The target is a DUF4440 domain-containing protein from Pontibacter.

Target sequence: MKKLFLILLLATSVLYTSKAQQTAAPQADVASIEAITAAGLKIISGPKGQQRDMEAFKALFLPNAQMGGVFYKGDSSFVRLTTVENFADRNGPAYAEMGFYENQLALRIERFGKLATAFQTYETRMGSPTGKVEDRGVNTYQLVYDQGRWWIASLLFTPETATQPIPKKYLK

Starting minibinder sequence: KEVSGKDQLGMLQFYAFFGDEVEKVFEPDESATEEEKKARLKNLISAQKEDFGFNDEQIENFFEFMERL

Backbone model:
């Protein structure tokens, strides 16, 4: 299909196979807890102008999975909860407009059978995959194994603050 | 003019957490001038004054960011 000799007589098809791949999570991305938590970061990361595959992002999550976080402002904090659909539709274009890179610094997993939690320390760069780290924080995941794959049931995150630095134990 | 990585991240985070409110500022409104929309954005951010502290240049950058979406 990327060969673009599509069956239409003299036509090229605009990447129908590419869209199908964008709407489904590759099995390798959901085969392990390490894989699915890395896949989320990989999907949202990239240069300015590159469309993020937010359908693949949504495909990491159970239906009705919850996203959200805790955000600090000076001495105050607030909680925002949202749907995966709303998060993806809002933030995918925003990431692409600015260039956004989030990479894992550490991952801690607690697993009991088909249920798990993961605690992922991240760092963020704007515009370039190298250079100044603009932010760090933590993503927390509730995960389930079902239908031969891992699913994200909940993803809540919070950025590091100047008065609450990430403890050393979460950096390794 | 290039916007710093810190300012870009600040705009992204504000939009991520206050997106519903921000999107209301940018809803189509033929009766509002561009300057009136910028004032609405500034007022929204000022309600969060302590932490976002956007100066006029940063408000302009945020407005342009939203216009490109």
């Amino acid at each position: 299909m990327k060969k673009l000799f599509l069956i239409l007589l003299l036509a090229t098809s605009v990447l129908y196979t590419s869209k199908a791949q964008q709407t489904a999570a590759p099995q390798a991305d959901v085969a392990s807890i390490e894989a699915i938590t890395a896949a989320g970061l990989k999907i949202i990361s990239g240069p300015k102008g590159q469309q993020r595959d937010m359908e693949a992002f949504k495909a990491l999550f159970l239906p009705n999975a919850q996203m959200g976080g805790v955000f600090y402002k000076g001495d105050s904090s607030f909680v925002r909860l949202t749907t995966v659909e709303n998060f993806a539709d809002r933030n995918g274009p925003a990431y692409a407009e600015m260039g956004f890179y989030e990479n894992q610094l550490a991952l801690r997993i607690e697993r009991f059978g088909k249920l798990a939690t993961a605690f992922q320390t991240y760092e963020t760069r704007m515009g370039s995959p190298t250079g100044k780290v603009e932010d760090r924080g933590v993503n927390t995941y509730q995960l389930v194994y079902d239908q031969g794959r891992w699913w994200i049931a909940s993803l809540l995150f919070t950025p590091e603050t100047a008065t609450q630095p990430i403890p050393k134990k979460y950096l390794k | 003019k290039e916007v710093s990585g810190k300012d870009q991240l600040g705009m992204l985070q504000f939009y991520a957490f206050f997106g519903d409110e921000v999107e209301k500022v940018f809803e189509p409104d033929e009766s509002a001038t561009e300057e009136e929309k910028k004032a609405r954005l500034k007022n929204l951010i000022s309600a969060q004054k302590e932490d976002f502290g956007f100066n006029d240049e940063q408000i302009e950058n945020f407005f342009e960011f939203m216009e490109r979406l």

All structures and binding effects described here are computational predictions, not experimental measurements.

## Round 1: Arg68Trp

Arg68Trp, in binder helix 3, is predicted to weaken binding greatly. Arg68 lies against target Glu97 and forms a salt bridge that tryptophan cannot make. That loss may be responsible, but the variant cannot be placed reliably on the target.

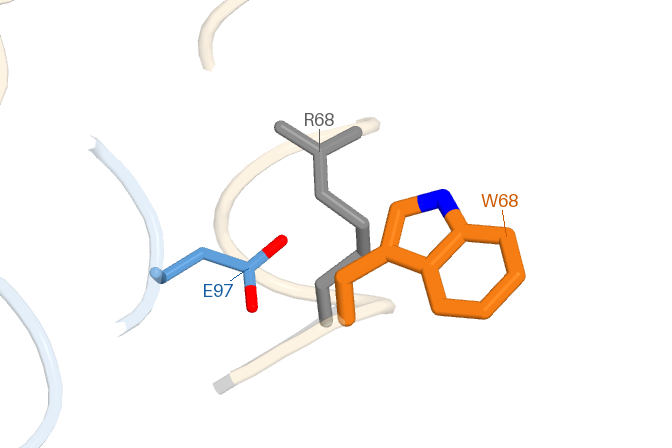
Arg68Trp, with the old side chain in gray, the new one in orange and target Glu97 in blue. Only one of the repeated predictions is pictured each time, with dashes for its possible hydrogen bonds; some don't hold up in repeat predictions, and the text doesn't count them.

## Round 2: Leu9Trp + Tyr15Phe + Asp20His

Leu9Trp + Tyr15Phe + Asp20His, all in helix 1, is computed to be strongly unfavorable. In the starting binder, Leu9 contacts target Met126, Glu134 and Asp135, Tyr15 rests on target Arg90 and Ala94, and Asp20 pairs with that same arginine. Crowding or a lost salt bridge could contribute, but the new binding geometry is uncertain and no substitution is isolated.

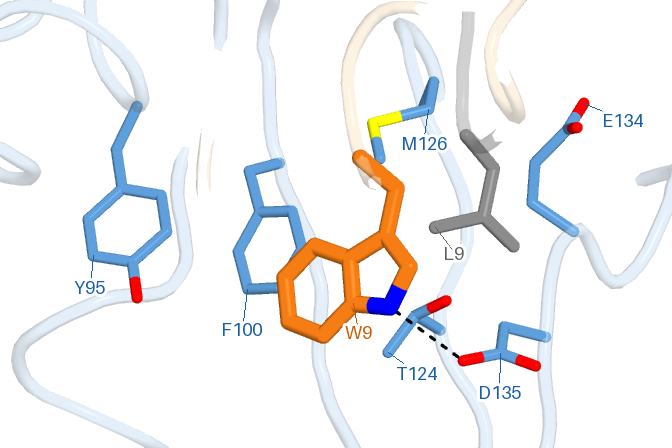
Leu9Trp among target Tyr95, Phe100, Thr124, Met126, Glu134 and Asp135.

## Round 3: Leu12Ala

Predicted affinity is lower with Leu12Ala. The helix 1 leucine sits against target Ala94, Tyr95 and Phe100, whereas alanine only grazes the surface. Binder Phe17 gains contacts, but Leu9, Met11 and Gln13 lose some. This hydrophobic patch appears to need the larger side chain.

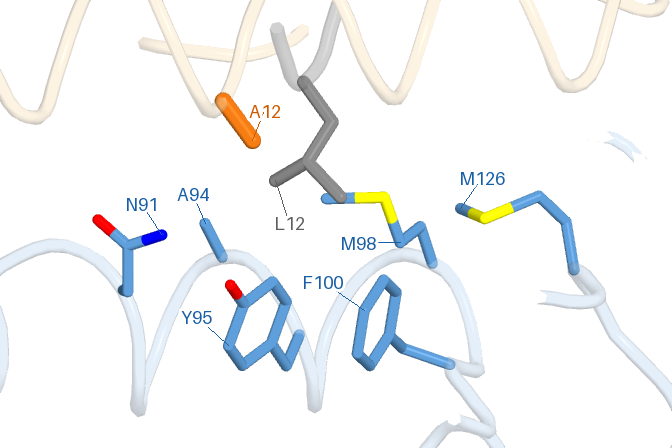
Leu12Ala with target Asn91, Ala94, Tyr95, Met98, Phe100 and Met126.

## Round 4: Asp51Ser

Asp51Ser, in helix 2, leaves predicted affinity about the same, so the starting design remains the running best. Aspartate hydrogen-bonds to the backbone of target Lys73 and Gly74, while serine only brushes target Tyr72 and Lys73. Those bonds seem to add little, perhaps because water competes for them.

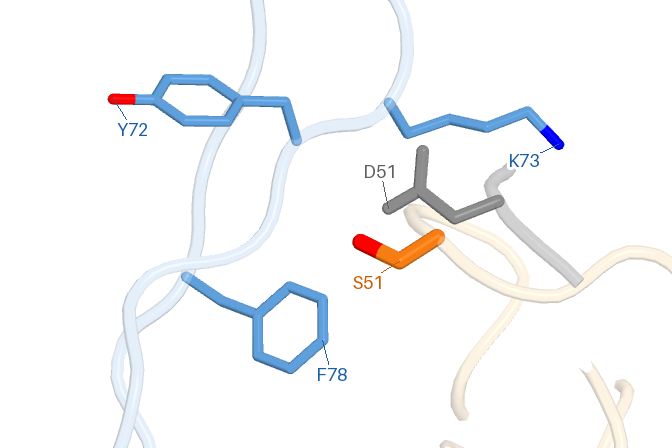
Asp51Ser near target Tyr72, Lys73 and Phe78, with the old binder superimposed on the new pose.

## Round 5: Ala16Ser + Asp51Tyr + Gly53Asp

Ala16Ser + Asp51Tyr + Gly53Asp is predicted to strengthen binding and becomes the running best. In helix 1, Ser16 turns a marginal contact with target Asn91 into a hydrogen bond. Binder Tyr51 exchanges the aspartate's backbone bonds for one to target Ser77 and spreads across target Lys73, Ser76, Ser77 and Phe78. Binder loop position 53, previously without a stable contact, just reaches target Lys73. Any of the three could supply the gain.

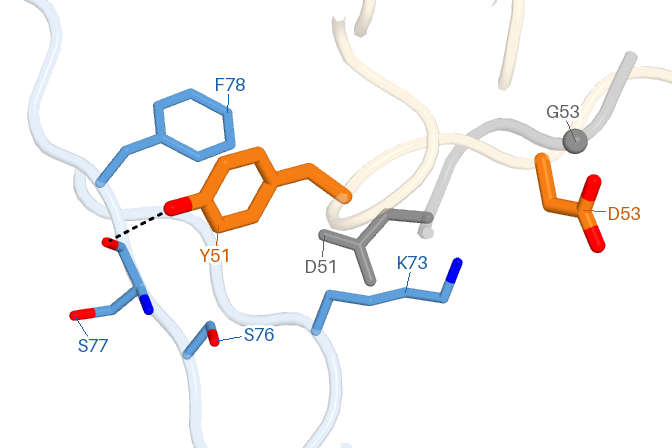
Asp51Tyr and Gly53Asp near target Lys73, Ser76, Ser77 and Phe78, with the old binder superimposed on the new pose.

## Round 6: Gln8Leu

Gln8Leu, in helix 1, is computed to be roughly neutral and is not kept. Leucine retains the contact with target Met98 and adds target Met126. Losses elsewhere, including the hydrogen bond from binder Gln13 to target Asp135, may offset this.

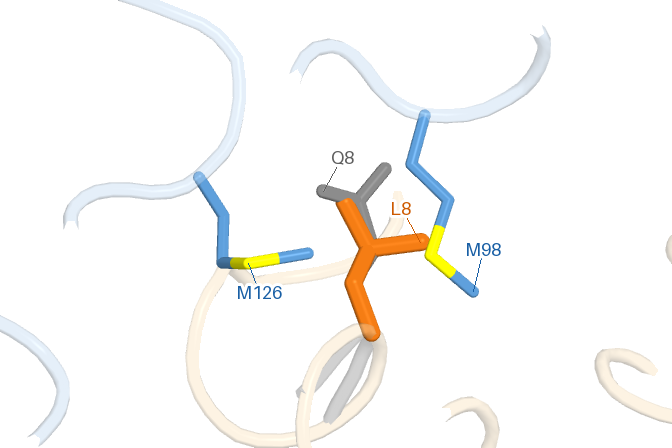
Gln8Leu beside target Met98 and Met126.

## Round 7: Gln8Val + Leu9Phe + Phe52Trp

With Gln8Val + Leu9Phe + Phe52Trp, predicted affinity is far lower than for the running best. Val8 adds target Met126, while Phe9 leaves that residue for target Phe100 and Thr124. In helix 2, Trp52 keeps target Phe78 but loses target Phe71. The backbone hydrogen bond between binder Lys6 and target Glu134 also disappears. The larger rings may disturb the fit, although their effects cannot be separated.

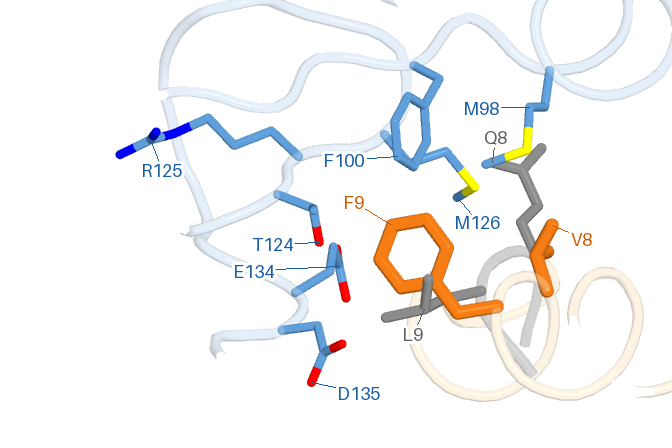
Leu9Phe and Gln8Val with target residues including Met98, Phe100, Thr124, Met126 and Glu134.

## Round 8: Met11Val

Met11Val has little effect on predicted binding and is not carried forward. Both side chains reach from helix 1 to target Met98, suggesting that a shorter nonpolar residue suffices.

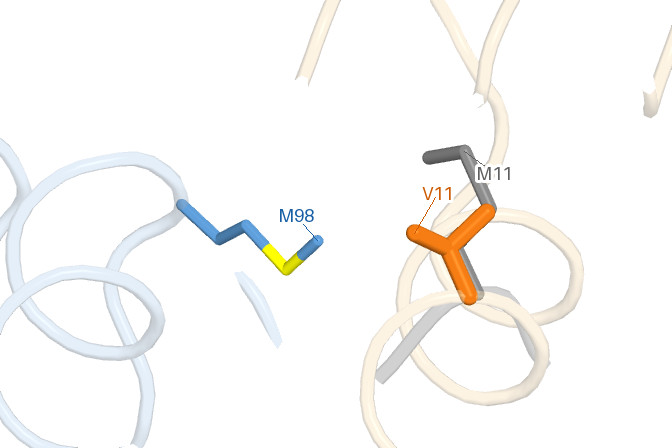
Met11Val beside target Met98.

## Round 9: Glu50Asp

Predicted affinity is essentially unchanged by Glu50Asp in helix 2, and the running best stands. Glutamate contacts and hydrogen-bonds to target Ser76, whereas the shorter aspartate only skims target Lys73. The hydrogen bond appears dispensable.

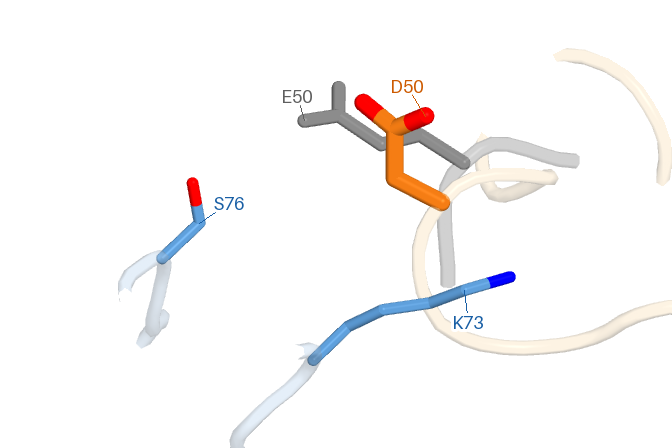
Glu50Asp with target Lys73 and Ser76.

## Round 10: Gln13Tyr

Gln13Tyr, in helix 1, is computed to be favorable and joins the running best. Glutamine touches target Phe71 and hydrogen-bonds to target Asp135. Tyrosine preserves the bond and lies against target Asp135, Phe157 and Pro159, while binder Tyr51 gains target Phe71. The benefit plausibly comes from covering nonpolar surface without giving up the polar partner.

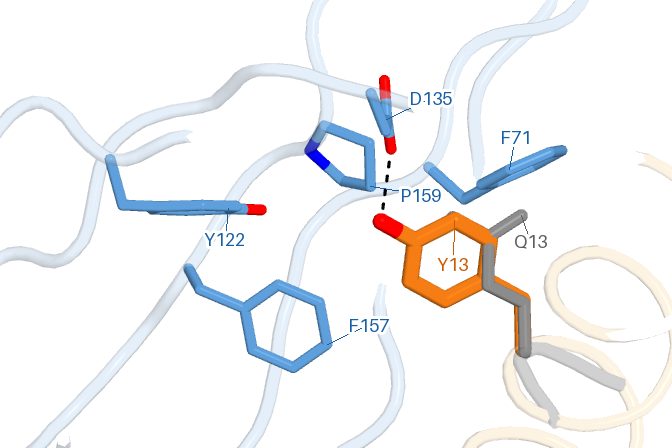
Gln13Tyr among target Phe71, Tyr122, Asp135, Phe157 and Pro159.

## Round 11: Phe18Gln + Tyr51Ser + Phe65Leu

Phe18Gln + Tyr51Ser + Phe65Leu is predicted to weaken binding sharply. Each binder helix loses an aromatic ring. Phe18 rests on target Phe78 and Arg80, but glutamine scarcely reaches the latter. Ser51 gives up the tyrosine's broad contact and its backbone bond to target Ser77. Leu65 keeps target Glu97 and Met98 but loses target Ala94. Reduced packing is the likely cause, with each substitution's share unknown.

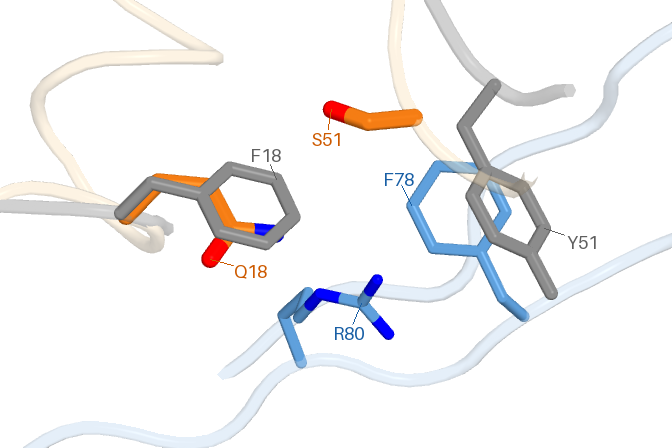
Tyr51Ser and Phe18Gln near target Phe78 and Arg80, with the old binder superimposed on the new pose.

## Round 12: Asp20Glu

Asp20Glu is computed to be about neutral and is not adopted. The salt bridge to target Arg90 gives way to glancing contacts with target Asn86 and Arg90. Binder Glu23 also pairs with that arginine, which may cushion the loss.

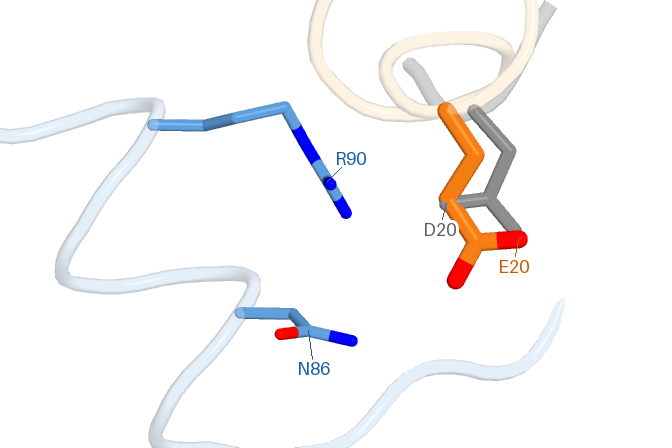
Asp20Glu beside target Asn86 and Arg90.

## Round 13: Phe18Val

Phe18Val lowers predicted affinity relative to the running best. Valine makes no lasting contact where the ring meets target Phe78 and Arg80, and neighboring binder Phe17 also loses target Phe78. Hydrophobicity alone seems insufficient without the ring's reach.

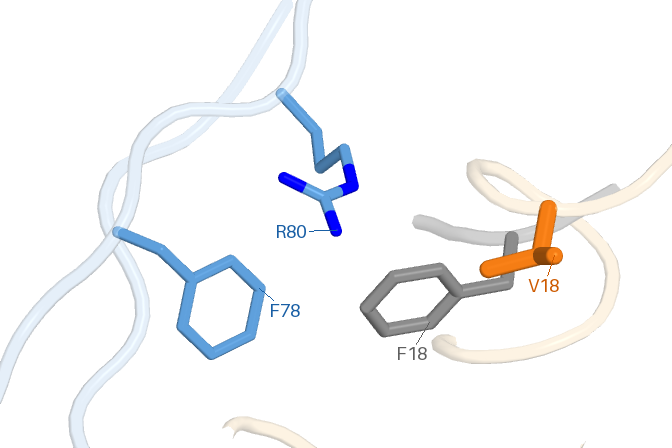
Phe18Val with target Phe78 and Arg80.

## Round 14: Lys38Glu

Predicted affinity is higher with Lys38Glu, giving a new running best. Neither residue at this helix 2 position stably contacts the target. Elsewhere, binder Leu12 gains target Ala94 and binder Ser16 gains target Phe87, while some other contacts lapse. These shifts do not clearly explain the result.

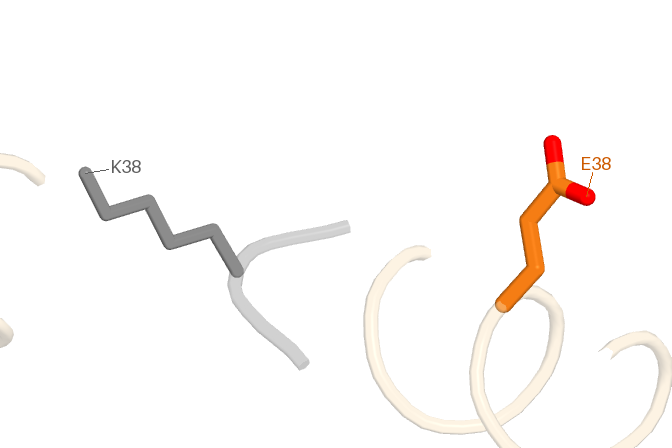
Lys38Glu, with the old binder superimposed on the new pose and no target residue close enough to draw.

## Round 15: Leu69Tyr

Leu69Tyr, at the binder's C-terminus, is computed to be highly unfavorable. Leucine lies against target Pro93 and Glu97. Tyrosine keeps the proline but shifts to target Ala94, hydrogen-bonding to its backbone, and binder Arg68 stops packing against target Glu97. Poorer coverage of that glutamate may outweigh the new bond.

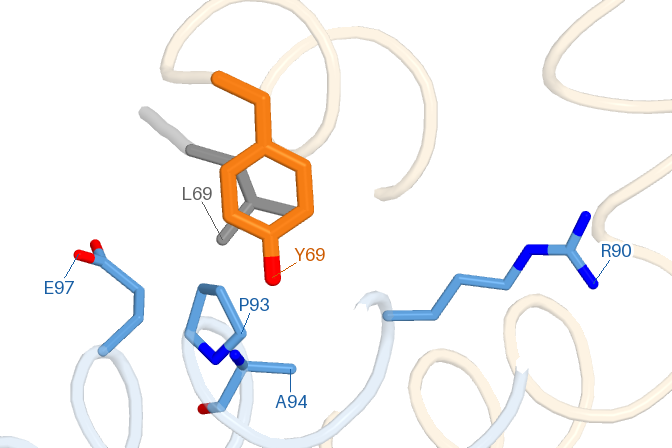
Leu69Tyr near target Arg90, Pro93, Ala94 and Glu97.

## Round 16: Gln8Leu

Gln8Leu, now on the updated running best, again leaves predicted binding about level and is not kept. Leucine adds target Met126 to the existing contact with target Met98, but binder Leu12 loses target Ala94, possibly canceling any gain.

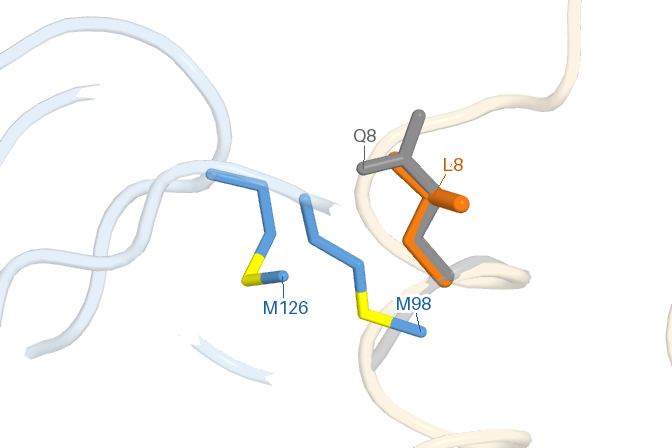
Gln8Leu with target Met98 and Met126.

## The best design and what the target favors

The overall best design carries Gln13Tyr + Ala16Ser + Lys38Glu + Asp51Tyr + Gly53Asp, and its predicted affinity is far higher than that of the starting design.

Final sequence: KEVSGKDQLGMLYFYSFFGDEVEKVFEPDESATEEEKEARLKNLISAQKEYFDFNDEQIENFFEFMERL

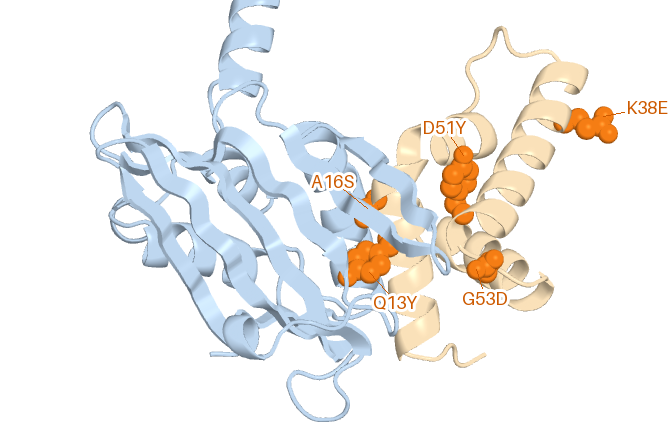
The final complex, with the target in pale blue, the binder in pale orange and the side chains that differ from the start as orange spheres.

The predictions favor an interface built on well-fitted hydrophobic side chains in binder helix 1. Leucine suits position 12, against target Tyr95 and Phe100, and phenylalanine suits position 18, against target Phe78 and Arg80. Position 13 favors tyrosine, which combines ring packing with a hydrogen bond to target Asp135. Binder Phe17 makes extensive contacts, though it is never varied.

Around this core, binder Ser16, Tyr51 and Asp53 are favored as a group. In the final model they respectively hydrogen-bond to target Asn91, rest on target Phe78 and form a salt bridge with target Lys73. The predictions also favor keeping binder Arg68 and Leu69 against target Glu97, and glutamate at binder position 38 for unclear reasons. Binder positions 8, 11, 20 and 50 tolerate the single substitutions tried.

The predictions argue against shrinking binder Leu12 or Phe18 and against bulky aromatics at 68 or 69. Larger rings at position 9 also warrant caution, although they appear only alongside other substitutions.